# Substitutions in a minibinder against a DUF4440 protein

The target is a DUF4440 domain-containing protein from Bacteroidota. Its binding site combines a helix, strands rich in aromatic and aliphatic side chains, and loops bearing polar groups.

Target sequence: MDNKLTENSILEQENKLHSAIKNGNITALDQLLHDDLLFILPSGETITKEMDLNTYRNGALKVDELLPDIEKLNIIDDMAVITLSIKLSGKFNDVPFEASYRYIRVWKKFGDGIKVIGGSGIAIR

The starting binder, a helical protein of 94 residues: MSYEEQFQAITGKMKELYYQTEDAIKAEDYERALELWRKFYSQAELLKALFVSAGKAGKNARILDILFTIANQLRTRIKDLRNIARGGSPGEDN

Predicted starting complex, target first:
Amino acid sequence: MDNKLTENSILEQENKLHSAIKNGNITALDQLLHDDLLFILPSGETITKEMDLNTYRNGALKVDELLPDIEKLNIIDDMAVITLSIKLSGKFNDVPFEASYRYIRVWKKFGDGIKVIGGSGIAIR
Amino acid sequence: MSYEEQFQAITGKMKELYYQTEDAIKAEDYERALELWRKFYSQAELLKALFVSAGKAGKNARILDILFTIANQLRTRIKDLRNIARGGSPGEDN
């Protein structure tokens, strides 16, 4: 089986995603997110990849810490479903914030990489 | 006012109100802190309205989520501290 998904390959992709978010690395995010991605925010809003990338373009968001805690990971053929929590701290327009979120994320293997195809998050606490 | 000028005015006012709320918390004036928090929340709603009117709500949805998360956490912190000052436990809504 060519390019078989493993738990370690998904954990590596999660690390890359978290690093890209922390650094506001749009080029890395563009490679990690599928063009047809749909994601539901804690607010209940559905966003696309382009909307998600827009979050990082104006430089107002600064992420100081991003601490993931992996809960569950299931490999399903060329896809993976993962749940995790993230503690996030940073600043938006110099206003500090701390937030905790719980996510479900779906990864899928493609010829050019392993990419997020969907997910949802809720705010905790 | 242009969209950009309105954005900067609203976010600037939110920053000002946030730190005024912090000052009220430090002074243990929790009723004043809640009053200032309500003004902060109103500015967040105004920013959402600006995004909607400009057709930018979708592309700013995550930013709005962050801003309302800030608002909710600030309210919770004020209520928890007021509750502790009354001899209660954190997380109670009095």

Every structure and binding effect described here is computed rather than measured. Each mutant adds one substitution to the baseline, the best binder so far.

## 1. p.Lys59Asp

True or false: is p.Lys59Asp predicted to leave binding about equal? False; the mutant is predicted to bind far better and becomes the baseline.

On binder helix 3, lysine hydrogen-bonds to target Asn54 through its backbone, whereas aspartate can use its side chain. Binder Gln8 also gains a hydrogen bond to target Asn93, and binder Met14 and Phe40 meet target Val95. A short hydrogen-bond acceptor may help seat the whole binder.

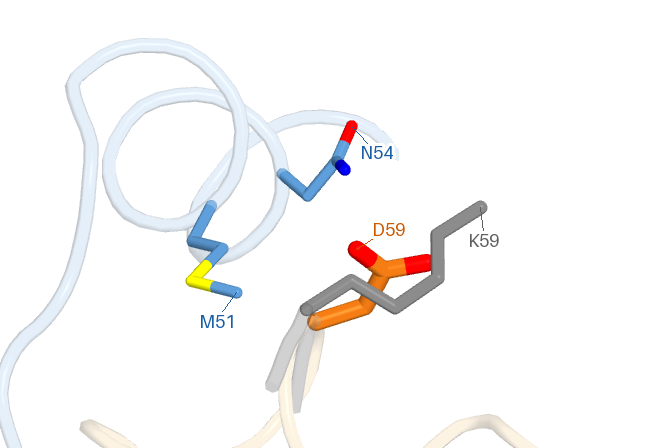
The p.Lys59Asp site, with the old side chain gray, the new one orange, and target Met51 and Asn54 blue. The close-ups each come from a single predicted structure, whose polar contacts are dashed; the description keeps to bonds found in a majority of the models.

## 2. p.Asp65Gln

Is p.Asp65Gln a poorer binder than the baseline? No, it is predicted to be equivalent, and the baseline stands.

Both helix 3 residues rest against target Pro42. Aspartate hydrogen-bonds to the backbone of target Ser43, while glutamine reaches target Tyr101 instead, so one bond plausibly offsets the other.

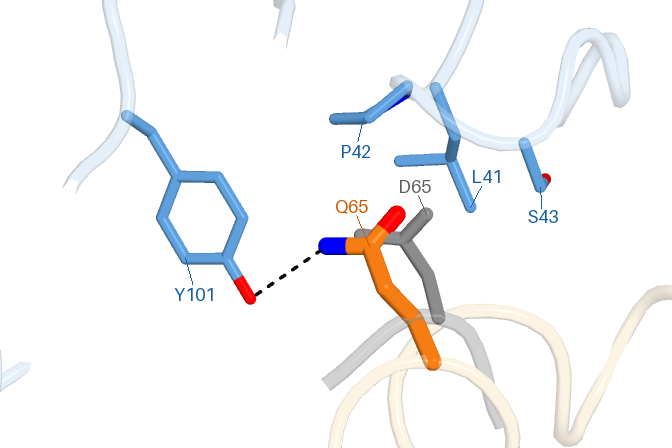
The p.Asp65Gln site beside target Pro42, Ser43 and Tyr101.

## 3. p.Ile66Trp

After p.Ile66Trp, how well is the binder expected to bind? Less well than before.

On helix 3, isoleucine touches target Phe97, and tryptophan adds target Leu61, Leu88 and Tyr101. The wider contact does not explain the decline, though the large ring may fit awkwardly.

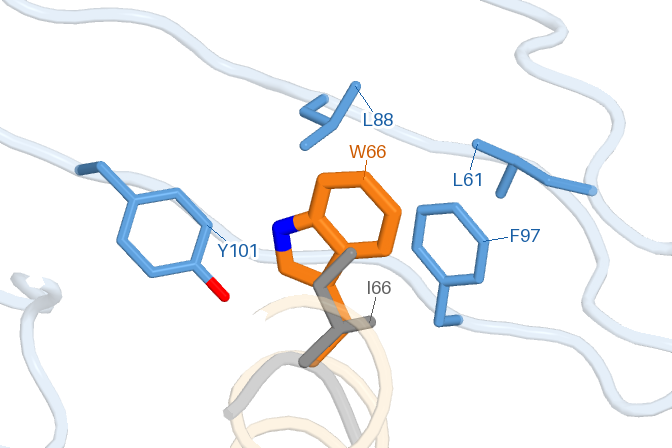
The p.Ile66Trp site among target Leu61, Leu88, Phe97 and Tyr101.

## 4. p.Thr69Asn

The p.Thr69Asn mutant matches the baseline in predicted binding: true or false? False; it does worse.

Threonine on helix 3 lies against target Tyr101, while asparagine only grazes that ring and target Ala99 and Ala123. Threonine's methyl group probably suits this largely nonpolar patch better than an amide.

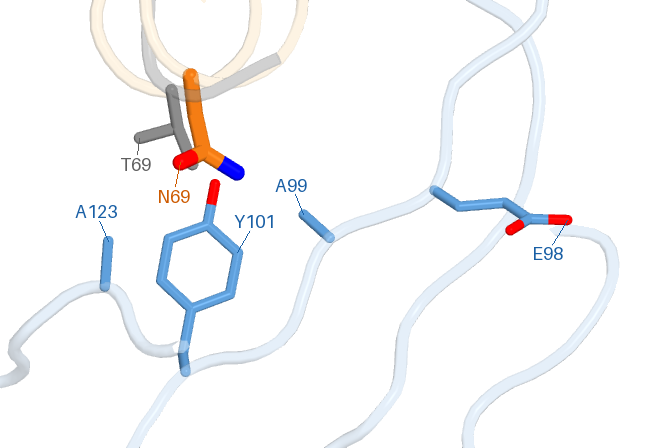
The p.Thr69Asn site near target Ala99, Tyr101 and Ala123.

## 5. p.Gly58Trp

Does p.Gly58Trp make a poorer binder? Yes, predicted binding is weaker.

Glycine on helix 3 scarcely reaches target Met51, and tryptophan settles against it. That added contact leaves the loss unexplained; the binder may need glycine's small size or backbone freedom here.

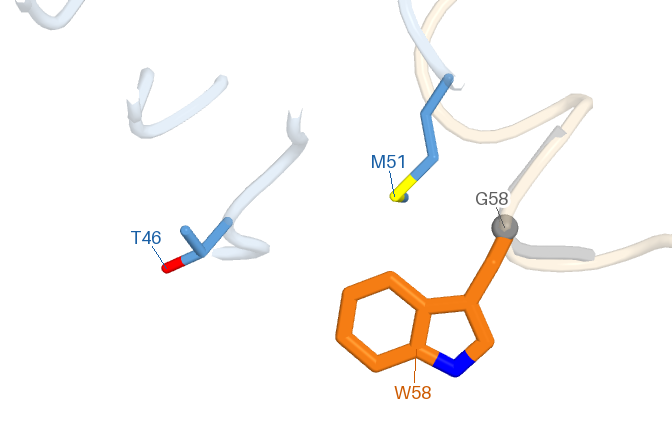
The p.Gly58Trp site with target Thr46 and Met51.

## 6. p.Arg62Trp

How does binding fare after p.Arg62Trp? It is predicted to be far weaker.

Arginine on helix 3 lies along target Leu41 and Thr55 and forms a salt bridge with target Asp52. Tryptophan keeps the packing and adds target Tyr103, but a neutral ring cannot replace the charge pair, which is the likely cost.

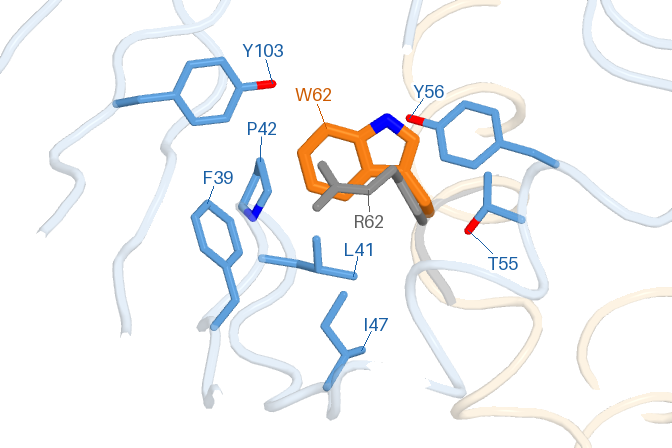
The p.Arg62Trp site among target Leu41, Thr55 and Tyr103.

## 7. p.Asp59Leu

The p.Asp59Leu mutant and the baseline are predicted to bind about equally: true or false? False; the mutant is worse.

Leucine contacts target Met51 as well as Asn54, but hydrogen-bonds to the latter only through its backbone. Extra hydrophobic contact apparently cannot make up for aspartate's side-chain bond.

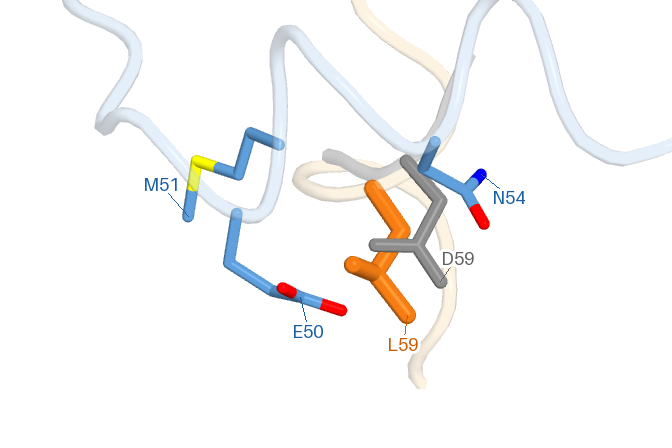
The p.Asp59Leu site beside target Glu50, Met51 and Asn54.

## 8. p.Ile63Met

Is p.Ile63Met a poorer binder than the baseline? Yes, far poorer in the prediction.

Isoleucine on helix 3 touches target Thr55, Leu61 and Phe92, of which methionine keeps only Phe92. Binder Gln8 and Thr11 also lose their hydrogen bonds to target Asn93. The branched side chain seems to fill this space better than a flexible, linear one.

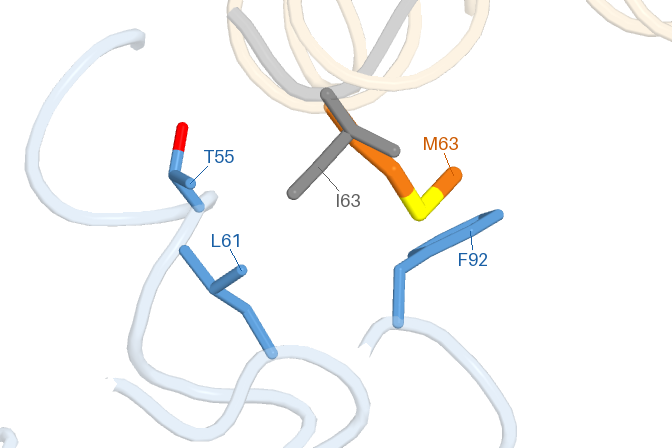
The p.Ile63Met site among target Thr55, Leu61 and Phe92.

## 9. p.Arg62Leu

After p.Arg62Leu, how strong is the modelled binding? Much weaker than before.

Leucine retains target Thr55 but loses target Leu41 and the salt bridge to target Asp52. Both neutral replacements do badly despite their different sizes, suggesting that arginine's charge matters.

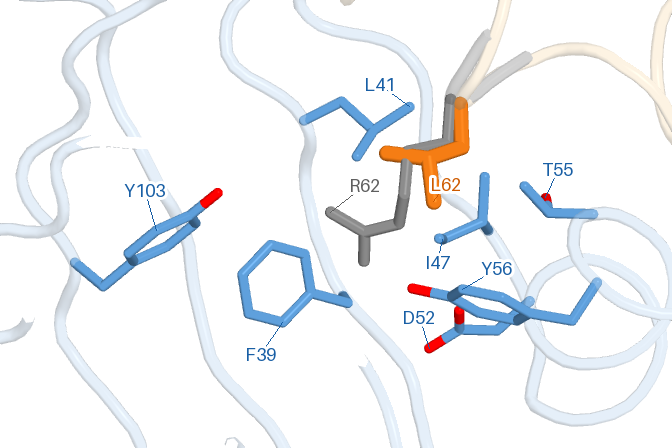
The p.Arg62Leu site with target Leu41, Asp52 and Thr55.

## 10. p.Lys15Phe

Is it true that p.Lys15Phe leaves binding about the same? No; the mutant is predicted to bind far worse.

Lysine on helix 1 rests against target Asp94. Phenylalanine leaves that acid for target Phe92, Asn93 and Val95, and binder Phe7, Gln8 and Met14 each lose a contact. A positive side chain probably suits this acidic loop better.

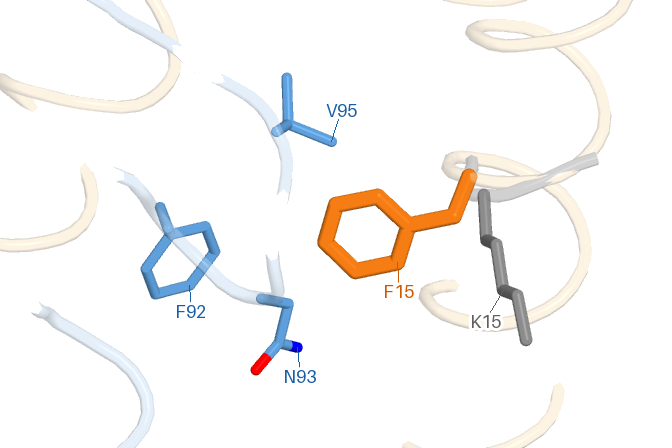
The p.Lys15Phe site near target Phe92, Asn93 and Val95, with the old binder laid onto the new pose.

## 11. p.Ala27Asn

Does p.Ala27Asn give a poorer binder? No, predicted binding is equivalent, and alanine stays.

Neither residue at this helix 1 position makes lasting contact with the target, which likely explains the tolerance.

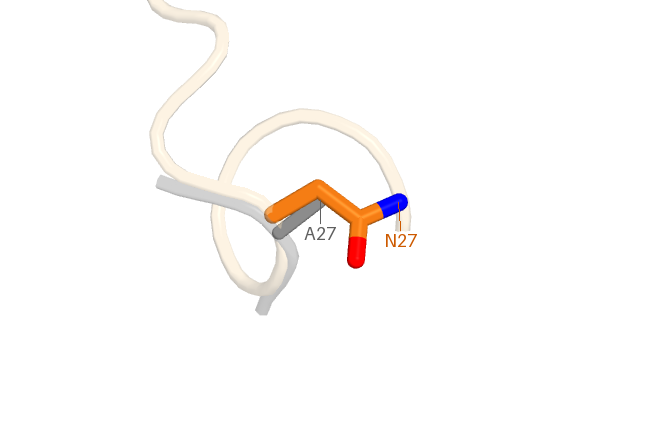
The p.Ala27Asn site, with no target residue close enough to draw.

## 12. p.Phe7Tyr

After p.Phe7Tyr, how well is the binder predicted to bind? Less well than the baseline.

Phenylalanine on helix 1 sits against target Phe92 and Asn93, which tyrosine merely brushes. Binder Gln8 and Thr11 lose their hydrogen bonds to target Asn93, although binder Lys15 and Tyr19 gain bonds to target Asp94. The added hydroxyl may shift the helix along the loop.

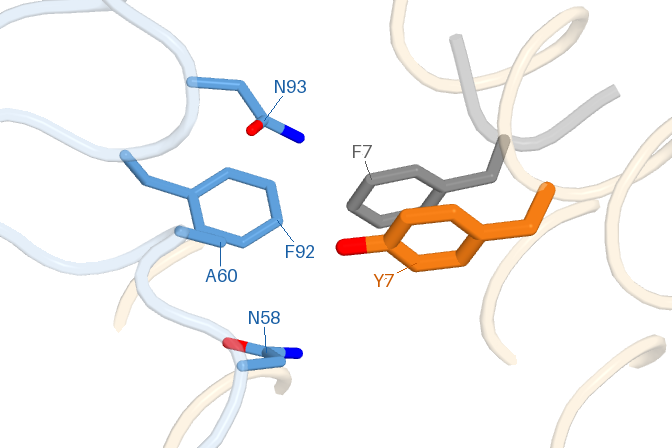
The p.Phe7Tyr site near target Asn58, Ala60, Phe92 and Asn93.

## 13. p.Lys15Tyr

Predicted binding is about unchanged by p.Lys15Tyr: true or false? False; it falls sharply.

Tyrosine still touches target Asp94, so contact alone appears insufficient. Like phenylalanine, it replaces a flexible, positive side chain with a neutral ring, a plausible cause of both losses.

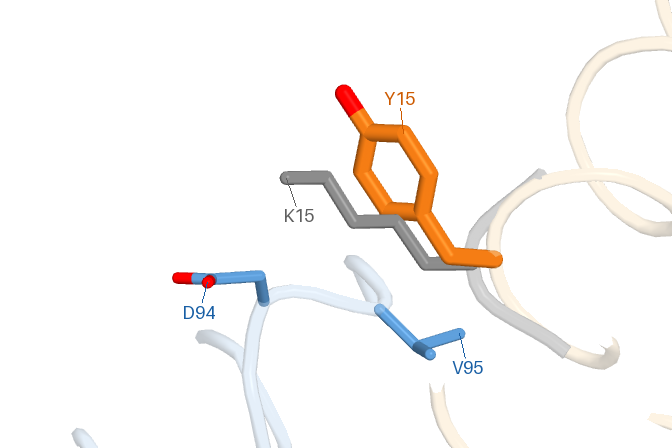
The p.Lys15Tyr site beside target Asp94 and Val95.

## 14. p.Asp59Thr

Is p.Asp59Thr a poorer binder? Yes, it is predicted to be.

Threonine stops packing against target Asn54 and bonds to it only through the backbone. Lysine and leucine also rely on the backbone, which supports the inference that aspartate's side-chain bond sets it apart.

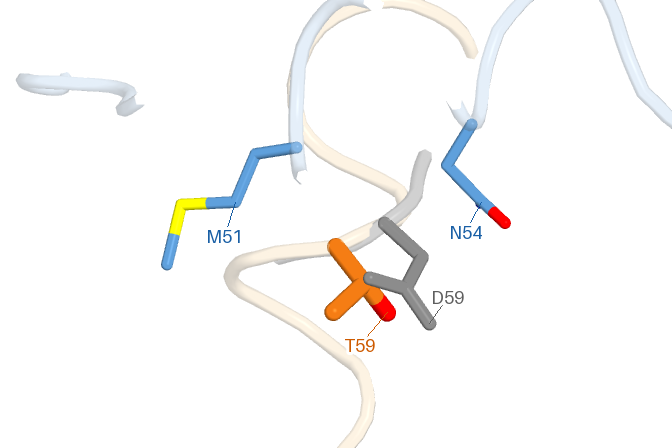
The p.Asp59Thr site with target Met51 and Asn54.

## 15. p.Lys15Arg

How well is the binder expected to bind after p.Lys15Arg? About as well as before, so lysine stays.

Arginine meets target Asp94 just as lysine does. Set against the aromatic mutants, this suggests that either long, positive side chain will serve.

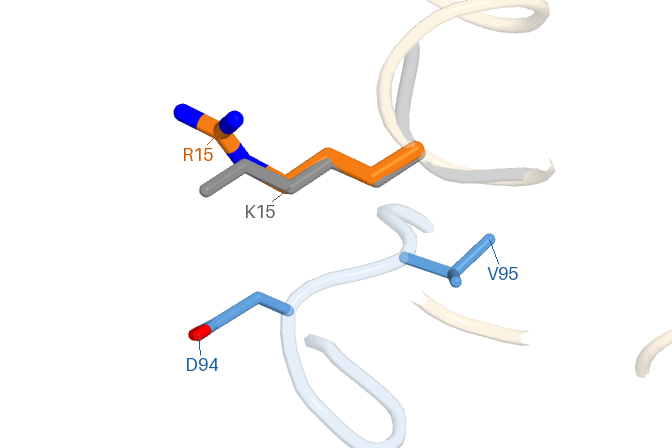
The p.Lys15Arg site beside target Asp94 and Val95.

## 16. p.Thr11Gln

The p.Thr11Gln mutant and the baseline have similar computed binding: true or false? False; the mutant is far worse.

Both helix 1 residues touch and hydrogen-bond to target Asn93. However, binder Phe7 loses target Phe92 and Asn93, and binder Gln8 loses its hydrogen bond. The longer side chain may displace its neighbors, though milder mutants share these losses, so the size of the drop is unexplained.

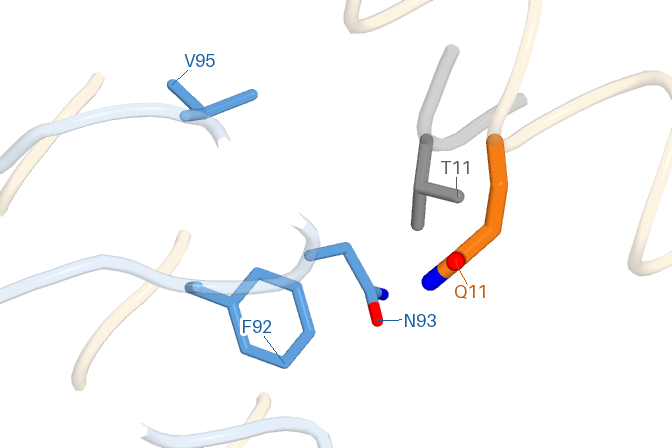
The p.Thr11Gln site near target Phe92, Asn93 and Val95.

## 17. p.Tyr18Met

Is p.Tyr18Met a poorer binder than the baseline? No, it is predicted to be better and becomes the new baseline.

Both helix 1 residues lie against target Pro96, so the contacts offer no explanation. Flexible methionine may simply fit the proline ring more comfortably.

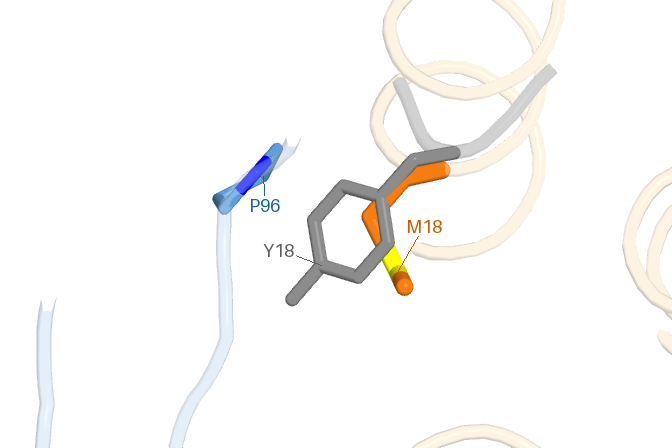
The p.Tyr18Met site against target Pro96.

## 18. p.Ile70Ser

After p.Ile70Ser, how strong is predicted binding? Stronger than before, and the substitution joins the baseline.

Serine on helix 3 keeps isoleucine's contact with target Phe97 and adds a hydrogen bond to the backbone of target Glu98. Binder Asp65 gains a bond to target Tyr101, and binder Ile66 reaches target Leu88. A small hydroxyl side chain probably lets the helix settle against this strand.

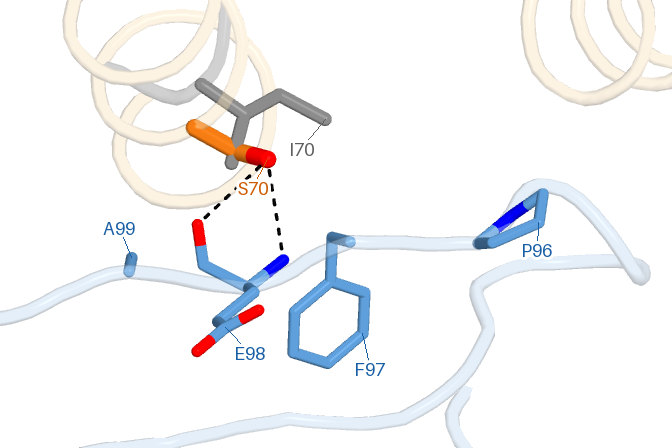
The p.Ile70Ser site along target Pro96, Phe97, Glu98 and Ala99.

## 19. p.Ile66Glu

The p.Ile66Glu mutant and the baseline are predicted to bind about equally: true or false? True, and isoleucine stays.

Glutamate touches target Leu88 and Phe97 as isoleucine does, presumably through its methylene groups. Given the tryptophan result, size may matter more here than hydrophobicity.

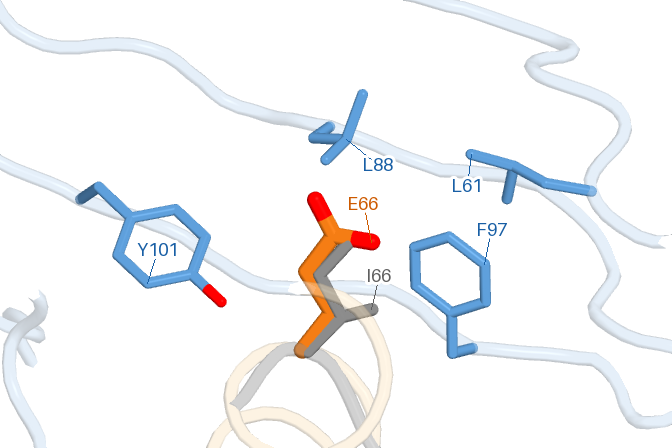
The p.Ile66Glu site among target Leu61, Leu88, Phe97 and Tyr101.

## What this target wants from a binder

The best design carries p.Tyr18Met, p.Lys59Asp and p.Ile70Ser. It is predicted to bind far better than the start, with a confidently modelled interface.

Its sequence: MSYEEQFQAITGKMKELMYQTEDAIKAEDYERALELWRKFYSQAELLKALFVSAGKAGDNARILDILFTSANQLRTRIKDLRNIARGGSPGEDN

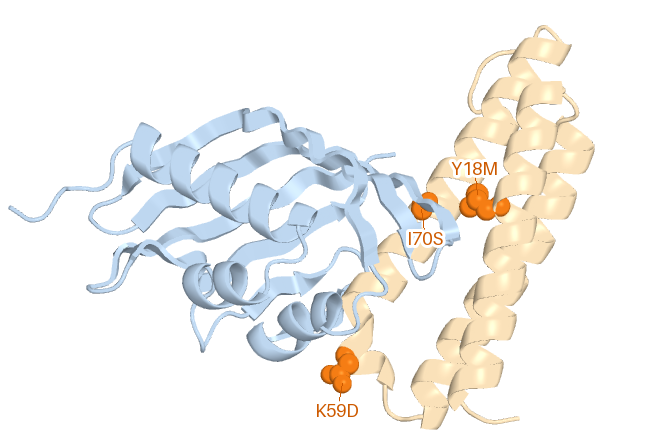
The whole final complex, with the target pale blue, the binder pale orange, and side chains that differ from the start as orange spheres.

On binder helix 3, the predictions favor well-matched polar groups: Asp59 for target Asn54, Arg62 for target Asp52, and Ser70 for the backbone of target Glu98. They also favor branched side chains, with binder Ile63 against target Thr55, Leu61 and Phe92, and binder Thr69 against target Tyr101. Binder position 65 accepts aspartate or glutamine, and position 66 isoleucine or glutamate.

On binder helix 1, they favor Phe7 and compact Thr11 beside target Asn93, lysine or arginine at position 15 facing target Asp94, and Met18 on target Pro96.

They argue against removing the positive charge at binder position 15 or 62, placing tryptophan at 58 or 66, and lengthening the side chain at 7, 11 or 63. Touching more of this target does not by itself improve predicted binding.